A lysine on one helix of the target reaches toward the binder and hydrogen-bonds to the backbone of its CDR3 loop. The target is a restriction endonuclease type IV Mrr domain-containing protein from Acidianus, and the binder is a nanobody. Every structure and outcome here reflects a computed view of the interface, not a laboratory measurement.

Target sequence: MKINDLTRIIEDLGFHIERIENIERGIRIFIKENFYIDIIEENNEWILYYVRKVECKNLHLIREKIKKRNQEILNRGYITGIYFLSNSCNIVVVKKLKNGKDEKLWDEYFNMIKIADLVT

Starting nanobody: QVQLQESGGGLVQPGGSLRLSCAASGFTFDDYGMSWVRQAPGEGREWVSYILSGSGFTYYARSVKGRFTIARDNVKNTLYLLMDSLKSDDTAVYYCARVDLFTTPRDDNLHWGQGTQVTVSS

Predicted complex (target, then binder):
């Protein structure tokens, strides 16, 4: 995945990119709206991550909202969970995608943002 | 059944302002994201703006960012588009649409209203 193509997709979603970092096997893009996304290449597949901080006191409510919709989310190939990262609680949405379908990345990240919004 | 009814379009001079409204019924309005899409004569549909259900985060196409504001009133089940600094390129039929969890604004299968015409005449 070329960095320019990914940045174009994020801007087309209406977000402002704060900074971009290379990570092992991928790219991390920090978004001014206080989340980041990763795209990681593994075994001819892309693993897409959406990560946003949440208040740790809200974890019980978030878990209940995930549980309510989890079967629908899983059936569409998304995994949603809460992880303690960088000394904070985070909602994380993950999707594995076959390599070479760049035009679908906009749709995938849009769906991942909607999932995170719904459960938080 | 989902019903969406747009209003508030009209003829306006460049630099002018309009407020579009969309009355929604037939579904639990609060549970869905909502969007505005427009179609100019002889062109394809262009997404304009989205507002998500939970956080209320708003998103705008580059061509309208800073000039248009999307808003929703969950008590009145109404979606709004406030359009400022209108340009001739904004001339189009404007549709509101419901955004389902796994449907994107780029899909042809959105639930749409009948549209309201906006004409910016120099």
């Amino acid at each position: 995945m070329k960095i320019n193509d990914l940045t174009r997709i994020i801007e087309d979603l209406g977000f402002h990119i704060e900074r971009i970092e290379n990570i092992e096997r991928g790219i991390r893009i920090f978004i001014k709206e206080n989340f980041y996304i990763d795209i990681i290449e593994e075994n001819n597949e892309w693993i897409l991550y959406y990560v946003r901080k949440v208040e740790c006191k809200n974890l019980h409510l978030i878990r209940e909202k995930i549980k309510k919709r989890n079967q629908e989310i899983l059936n569409r190939g998304y995994i949603t969970g809460i992880y303690f990262l960088s000394n904070s609680c985070n909602i994380v949405v993950v999707k594995k995608l076959k390599n070479g379908k760049d035009e679908k990345l906009w749709d995938e990240y849009f769906n991942m943002i909607k999932i995170a919004d719904l459960v938080t | 059944q989902v019903q969406l009814q747009e209003s508030g379009g009209g003829l306006v001079q460049p630099g002018g302002s309009l407020r579009l409204s969309c009355a929604a019924s037939g579904f639990t309005f609060d549970d869905y994201g909502m969007s505005w899409v427009r179609q100019a004569p002889g062109e394809g549909r262009e997404w304009v703006s989205y507002i998500l259900s939970g956080s209320g985060f708003t998103y705008y196409a580059r061509s309208v960012k800073g000039r248009f504001t999307i808003a929703r009133d969950n008590v009145k089940n109404t979606l709004y588009l406030l359009m400022d600094s209108l340009k001739s390129d904004d001339t189009a039929v404007y549709y509101c649409a419901r955004v389902d969890l796994f449907t994107t604004p780029r899909d042809d299968n959105l639930h749409w209203g009948q549209g309201t015409q906006v004409t910016v005449s120099s």

Numbering runs sequentially along each chain, not by an antibody scheme. The lysine is target K114, and its helix also carries W106, D107, F110 and D117. The starting nanobody is the first reference, and a variant's swaps carry forward only if it replaces the reference.

## Variant 1

Should I expect F57→R/R106→K to boost binding?

Result: Yes, a boost is predicted, and this becomes the reference. In CDR2, F57 has no lasting contact, whereas R57 forms a salt bridge with target D117. In CDR3, K106 still rests against target W106 but loses the arginine's salt bridge to target D107. Binder Y59 gains a hydrogen bond to target D117, and binder K65 a salt bridge to target E33. The new polar contacts plausibly outweigh the lost one, though neither swap is tested alone.

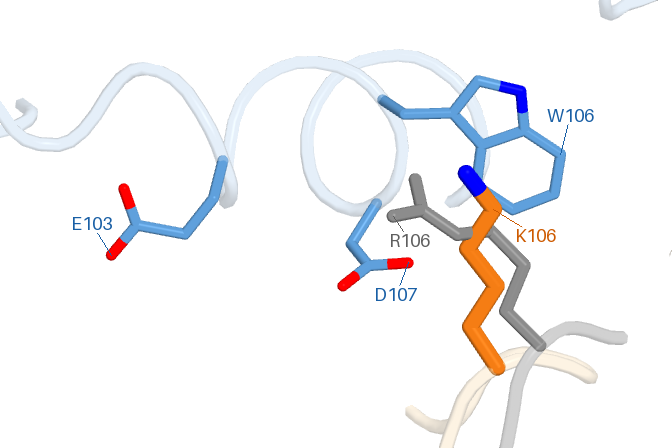
R106→K beside target E103, W106 and D107, with the old side chain gray, the new one orange and target residues blue. Here and below, any dashes link polar atoms that lie close in one sampled model; the text follows the consensus of the predictions, so the two can differ.

## Variant 2

Does Y50→W/L52→I reduce the binder's affinity for the target?

Result: Yes, predicted affinity decreases. In CDR2, the larger W50 keeps the tyrosine's contacts with target F110 and K114 and adds I113. Binder I52 touches target D117 but, unlike leucine, misses L118, and binder R57 stops packing against D117. Together, the new shapes may fit the helix less well.

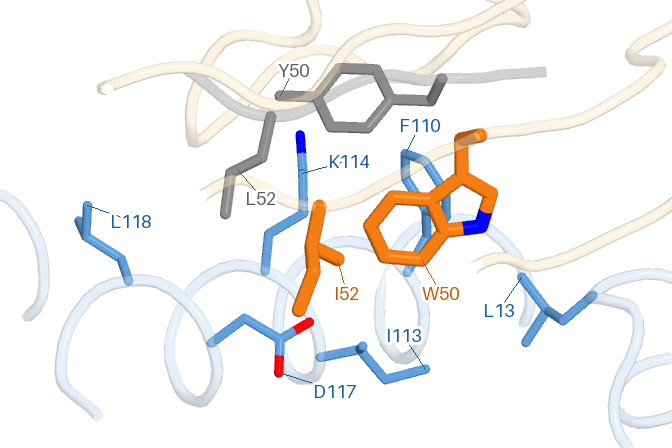
Y50→W/L52→I near target F110, I113, K114, D117 and L118.

## Variant 3

Could R57→T/F102→V weaken the interaction?

Result: Yes, it is predicted to weaken greatly, and no reliable pose emerges. In the reference, F102 of CDR3 nestles among target E72, I73, R76, Y78 and I115. Valine probably underfills that pocket, while threonine cannot reproduce the salt bridge from R57 to target D117. Either loss could be responsible.

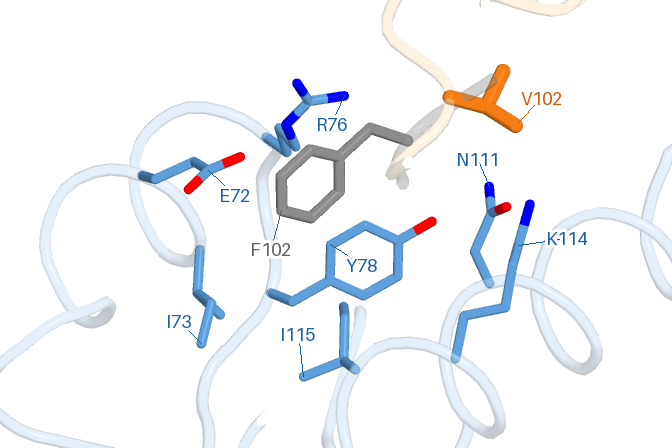
F102→V among target E72, I73, R76, Y78 and I115.

## Variant 4

If the K106→G variant were made, would it lose grip on the target?

Result: Yes, its modelled grip loosens sharply, leaving its placement uncertain. Glycine removes the side chain that lies against target W106 and gives the backbone more freedom. Lost packing, a floppier CDR3 or both could explain the drop.

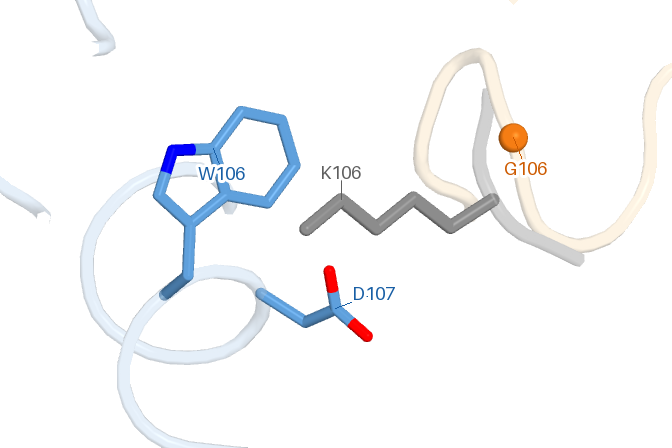
K106→G beside target W106 and D107.

## Variant 5

How would S53→P/K106→R change the binder's engagement with the target?

Result: It strengthens predicted engagement and becomes the reference. Binder S53 has no stable contact, and P53 only grazes target L118. The restored R106 leans on target W106, as lysine does, without regaining its original salt bridge. Binder L52 also picks up target K114. Proline may steady CDR2, and arginine may cover the tryptophan better, but their shares cannot be separated.

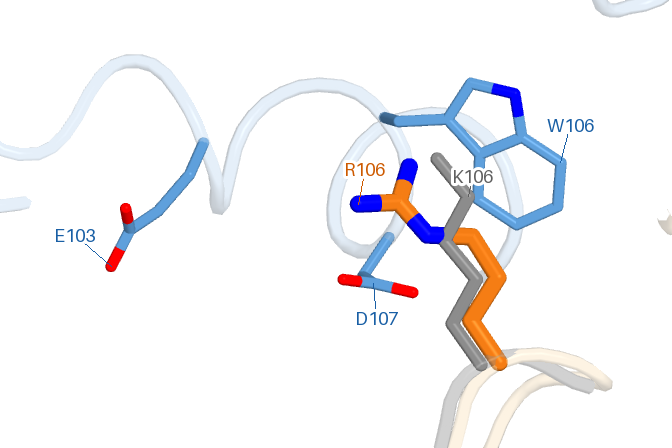
K106→R beside target E103, W106 and D107.

## Variant 6

So if I introduce Y59→N, does binding go down?

Result: Yes, predicted binding drops. Y59 in CDR2 lies against target I113 and D117 and hydrogen-bonds to the latter, whereas asparagine touches target F15 instead. Binder Y50 gains a hydrogen bond to D117, but this apparently does not make up for the reach and surface of the lost ring.

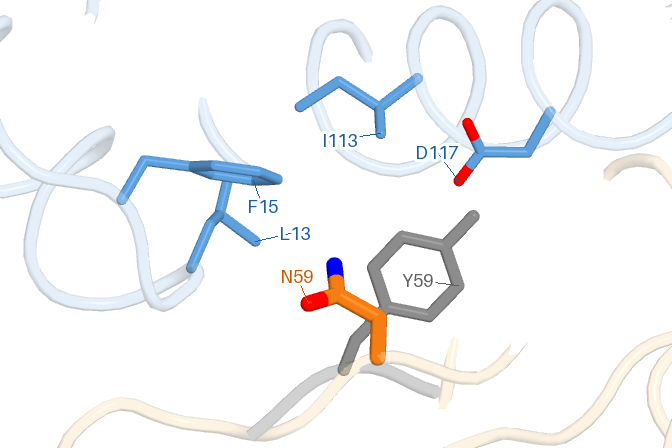
Y59→N near target L13, F15, I113 and D117.

## Variant 7

Should I expect R57→S/Y59→K to improve binding?

Result: No, a decline is predicted. S57 still touches target D117, but the salt bridge passes to K59, which trades the tyrosine's contact with target I113 for F15. Supplying a positive charge near D117 seems insufficient to replace the arginine and tyrosine together.

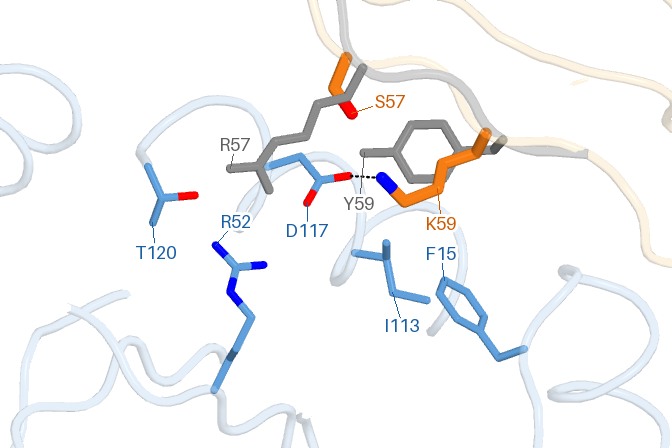
R57→S/Y59→K near target F15, R52, I113 and D117.

## Variant 8

Does R57→L/R106→S lower affinity?

Result: Yes, computed affinity falls steeply. Leucine keeps contact with target D117 and removes a positive charge near target R52, but gives up the salt bridge. Serine hydrogen-bonds to target D107 instead of packing against W106. Both trades may be poor, and either could dominate.

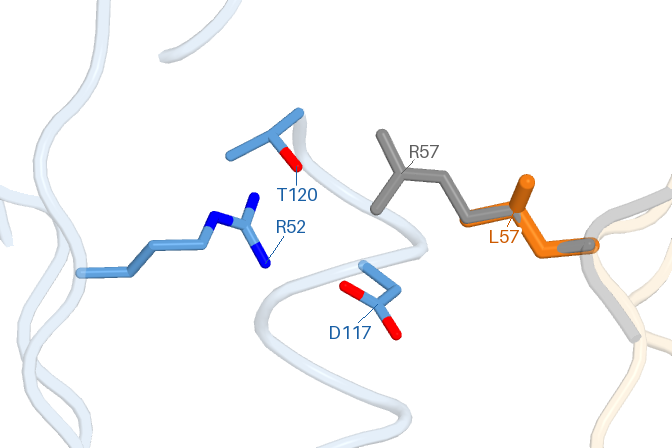
R57→L near target R52, D117 and T120.

## Variant 9

Could R106→Y weaken the interaction?

Result: Unlikely; it is predicted to strengthen it, and this becomes the reference. Tyrosine and arginine both lie against target W106, and binder L101 gains packing against target K114. With the partner unchanged, the likely advantage is fit, since an aromatic ring offers tryptophan a broad, largely nonpolar face.

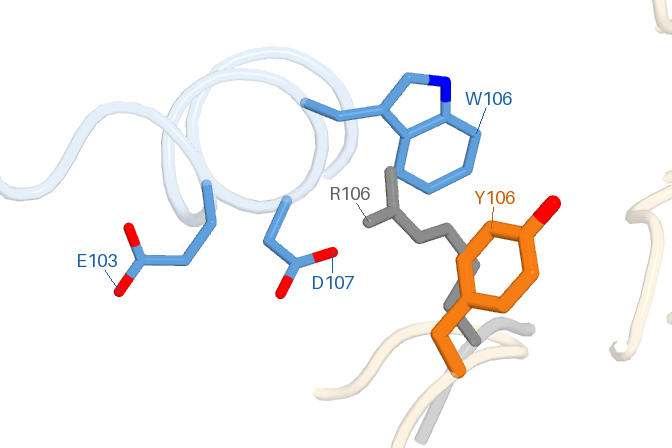
R106→Y beside target E103, W106 and D107.

## Variant 10

If the R57→H/T104→H variant were made, would it lose grip?

Result: Yes, its predicted grip is much looser. H57 touches target D117 without a salt bridge. In CDR3, H104 keeps threonine's hydrogen bond to target D107 but loses F110. The backbones of binder D100 and T103 also let go of target K114, and binder L101 leaves target I115. The bulkier H104 may displace the loop, though it is not tested alone.

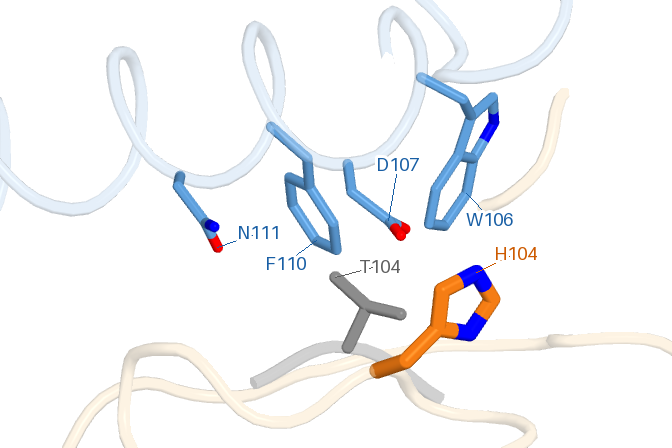
T104→H near target W106, D107, F110 and N111.

## Variant 11

How would G54→S/R57→I change engagement?

Result: It greatly weakens modelled engagement, with no dependable pose. G54 in CDR2 has no persistent contact in the reference, but glycine may permit a turn that serine strains. Isoleucine also cannot form the salt bridge that R57 makes with target D117, so the cause remains open.

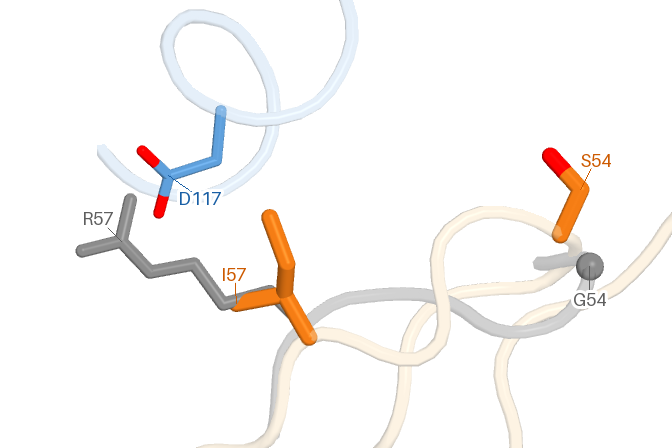
G54→S/R57→I laid onto the reference pose, with target D117.

## Variant 12

So if I introduce L101→I/P105→R, does binding fall?

Result: Yes, predicted binding falls a long way, and the pose is unresolved. In the reference CDR3, L101 fits against target K114, I115 and L118, and P105 against target W106 and F110. Isoleucine branches closer to the backbone, while arginine replaces a rigid ring with a flexible, charged chain. Either could upset this packing.

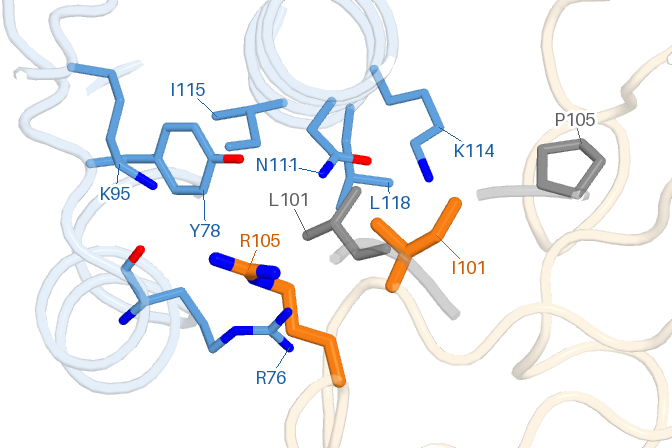
L101→I/P105→R laid onto the reference pose, with target N111, K114, I115 and L118.

## Variant 13

Should I expect L52→D/T103→N to boost binding?

Result: No, a large decline is predicted, without a trustworthy pose. Binder L52 rests against target K114 and D117, so an aspartate there might be repelled by D117. Asparagine might also disturb the backbone hydrogen bond from binder T103 to target K114.

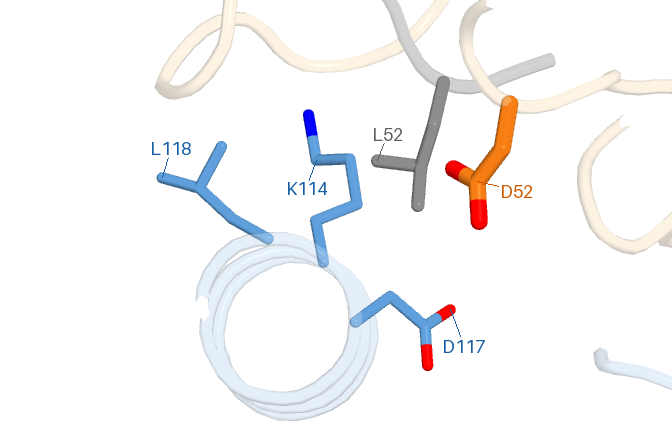
L52→D near target K114, D117 and L118.

## Variant 14

Does T103→F reduce affinity?

Result: Yes, predicted affinity decreases greatly, and the binder cannot be placed with confidence. T103 engages target K114 through its backbone, so that contact alone does not explain why the side chain matters. A large ring may crowd the interface or reshape CDR3.

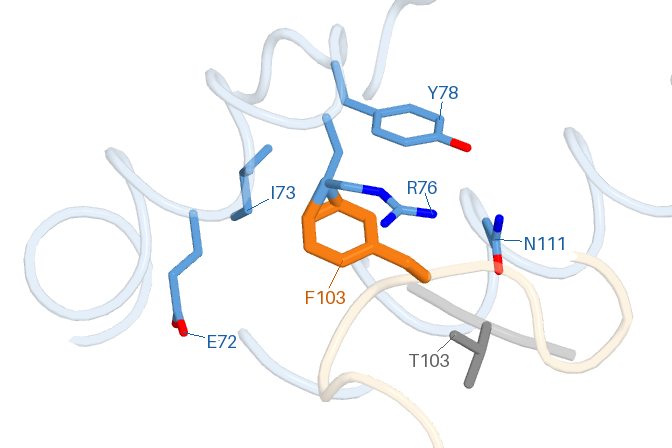
T103→F near target E72, I73, R76, Y78 and N111.

## Variant 15

Could Y50→Q weaken the interaction?

Result: Yes, it is expected to weaken severely. Glutamine keeps the tyrosine's contact with target F110 but loses K114. Backbone hydrogen bonds from binder D100 to target K114 and from binder F102 to target R76 disappear, although D100 gains a salt bridge to R76. This suggests that the CDR2 ring also helps seat CDR3.

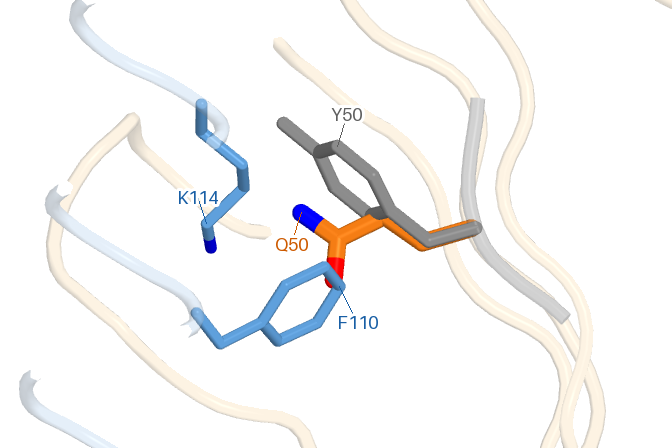
Y50→Q beside target F110 and K114.

## Variant 16

If the L101→S/T103→G variant were made, would its grip loosen?

Result: Yes, its computed grip is far weaker, with no settled pose. Both original residues hydrogen-bond to target K114 through their backbones. Serine lacks the nonpolar bulk that leucine sets against target I115 and L118, and glycine may leave the loop too mobile.

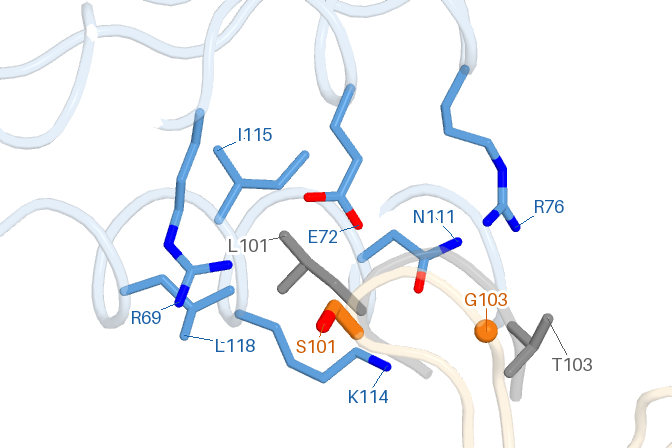
L101→S/T103→G near target R76, N111, K114, I115 and L118.

## Variant 17

How would L101→Y/F102→M change engagement with the target?

Result: Predicted engagement weakens sharply, and no convincing pose is found. Tyrosine may be too large for leucine's place beside target I115 and L118. Methionine stays hydrophobic but lacks the flat ring that sits among target I73, R76 and Y78. Neither effect is isolated.

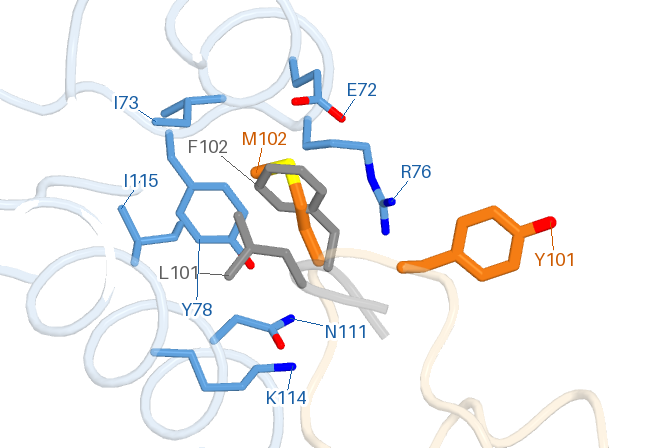
L101→Y/F102→M laid onto the reference pose, with target I73, R76, Y78, K114 and I115.

## What this target wants

The best design is variant 9, which is predicted to bind far better than the start and has a confidently modelled interface. Its net changes are S53→P/F57→R/R106→Y.

Final nanobody: QVQLQESGGGLVQPGGSLRLSCAASGFTFDDYGMSWVRQAPGEGREWVSYILPGSGRTYYARSVKGRFTIARDNVKNTLYLLMDSLKSDDTAVYYCARVDLFTTPYDDNLHWGQGTQVTVSS

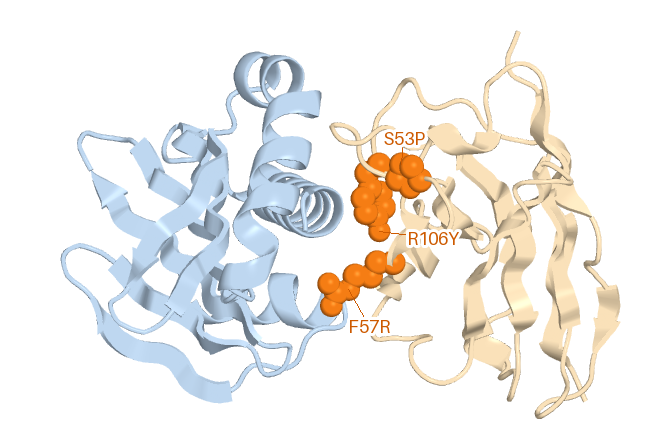
The final complex, with the target pale blue, the binder pale orange and side chains that differ from the start as orange spheres.

The predictions favor a CDR3 that holds target K114 through the backbones of D100, L101 and T103. They support keeping leucine at 101 and phenylalanine at 102 for nonpolar packing, and compact T104 and P105 against target F110, though these positions are changed only in pairs. Binder position 106 does best with a side chain that covers target W106, with tyrosine preferred over arginine.

In CDR2, they favor tyrosine at 50 against target F110 and K114, and leucine at 52, arginine at 57 and tyrosine at 59 around target D117. Every replacement of R57 fares worse, but each comes with another swap. The framework completes the interface: W47 meets target L13, W106 and F110, while R62 and K65 form salt bridges with target E11 and E33, respectively.

The predictions disfavor glycine at binder position 106, a bulky ring at 103, and amide side chains in place of the tyrosines at 50 and 59. A new hydrogen bond or salt bridge does not appear to repay the loss of those rings.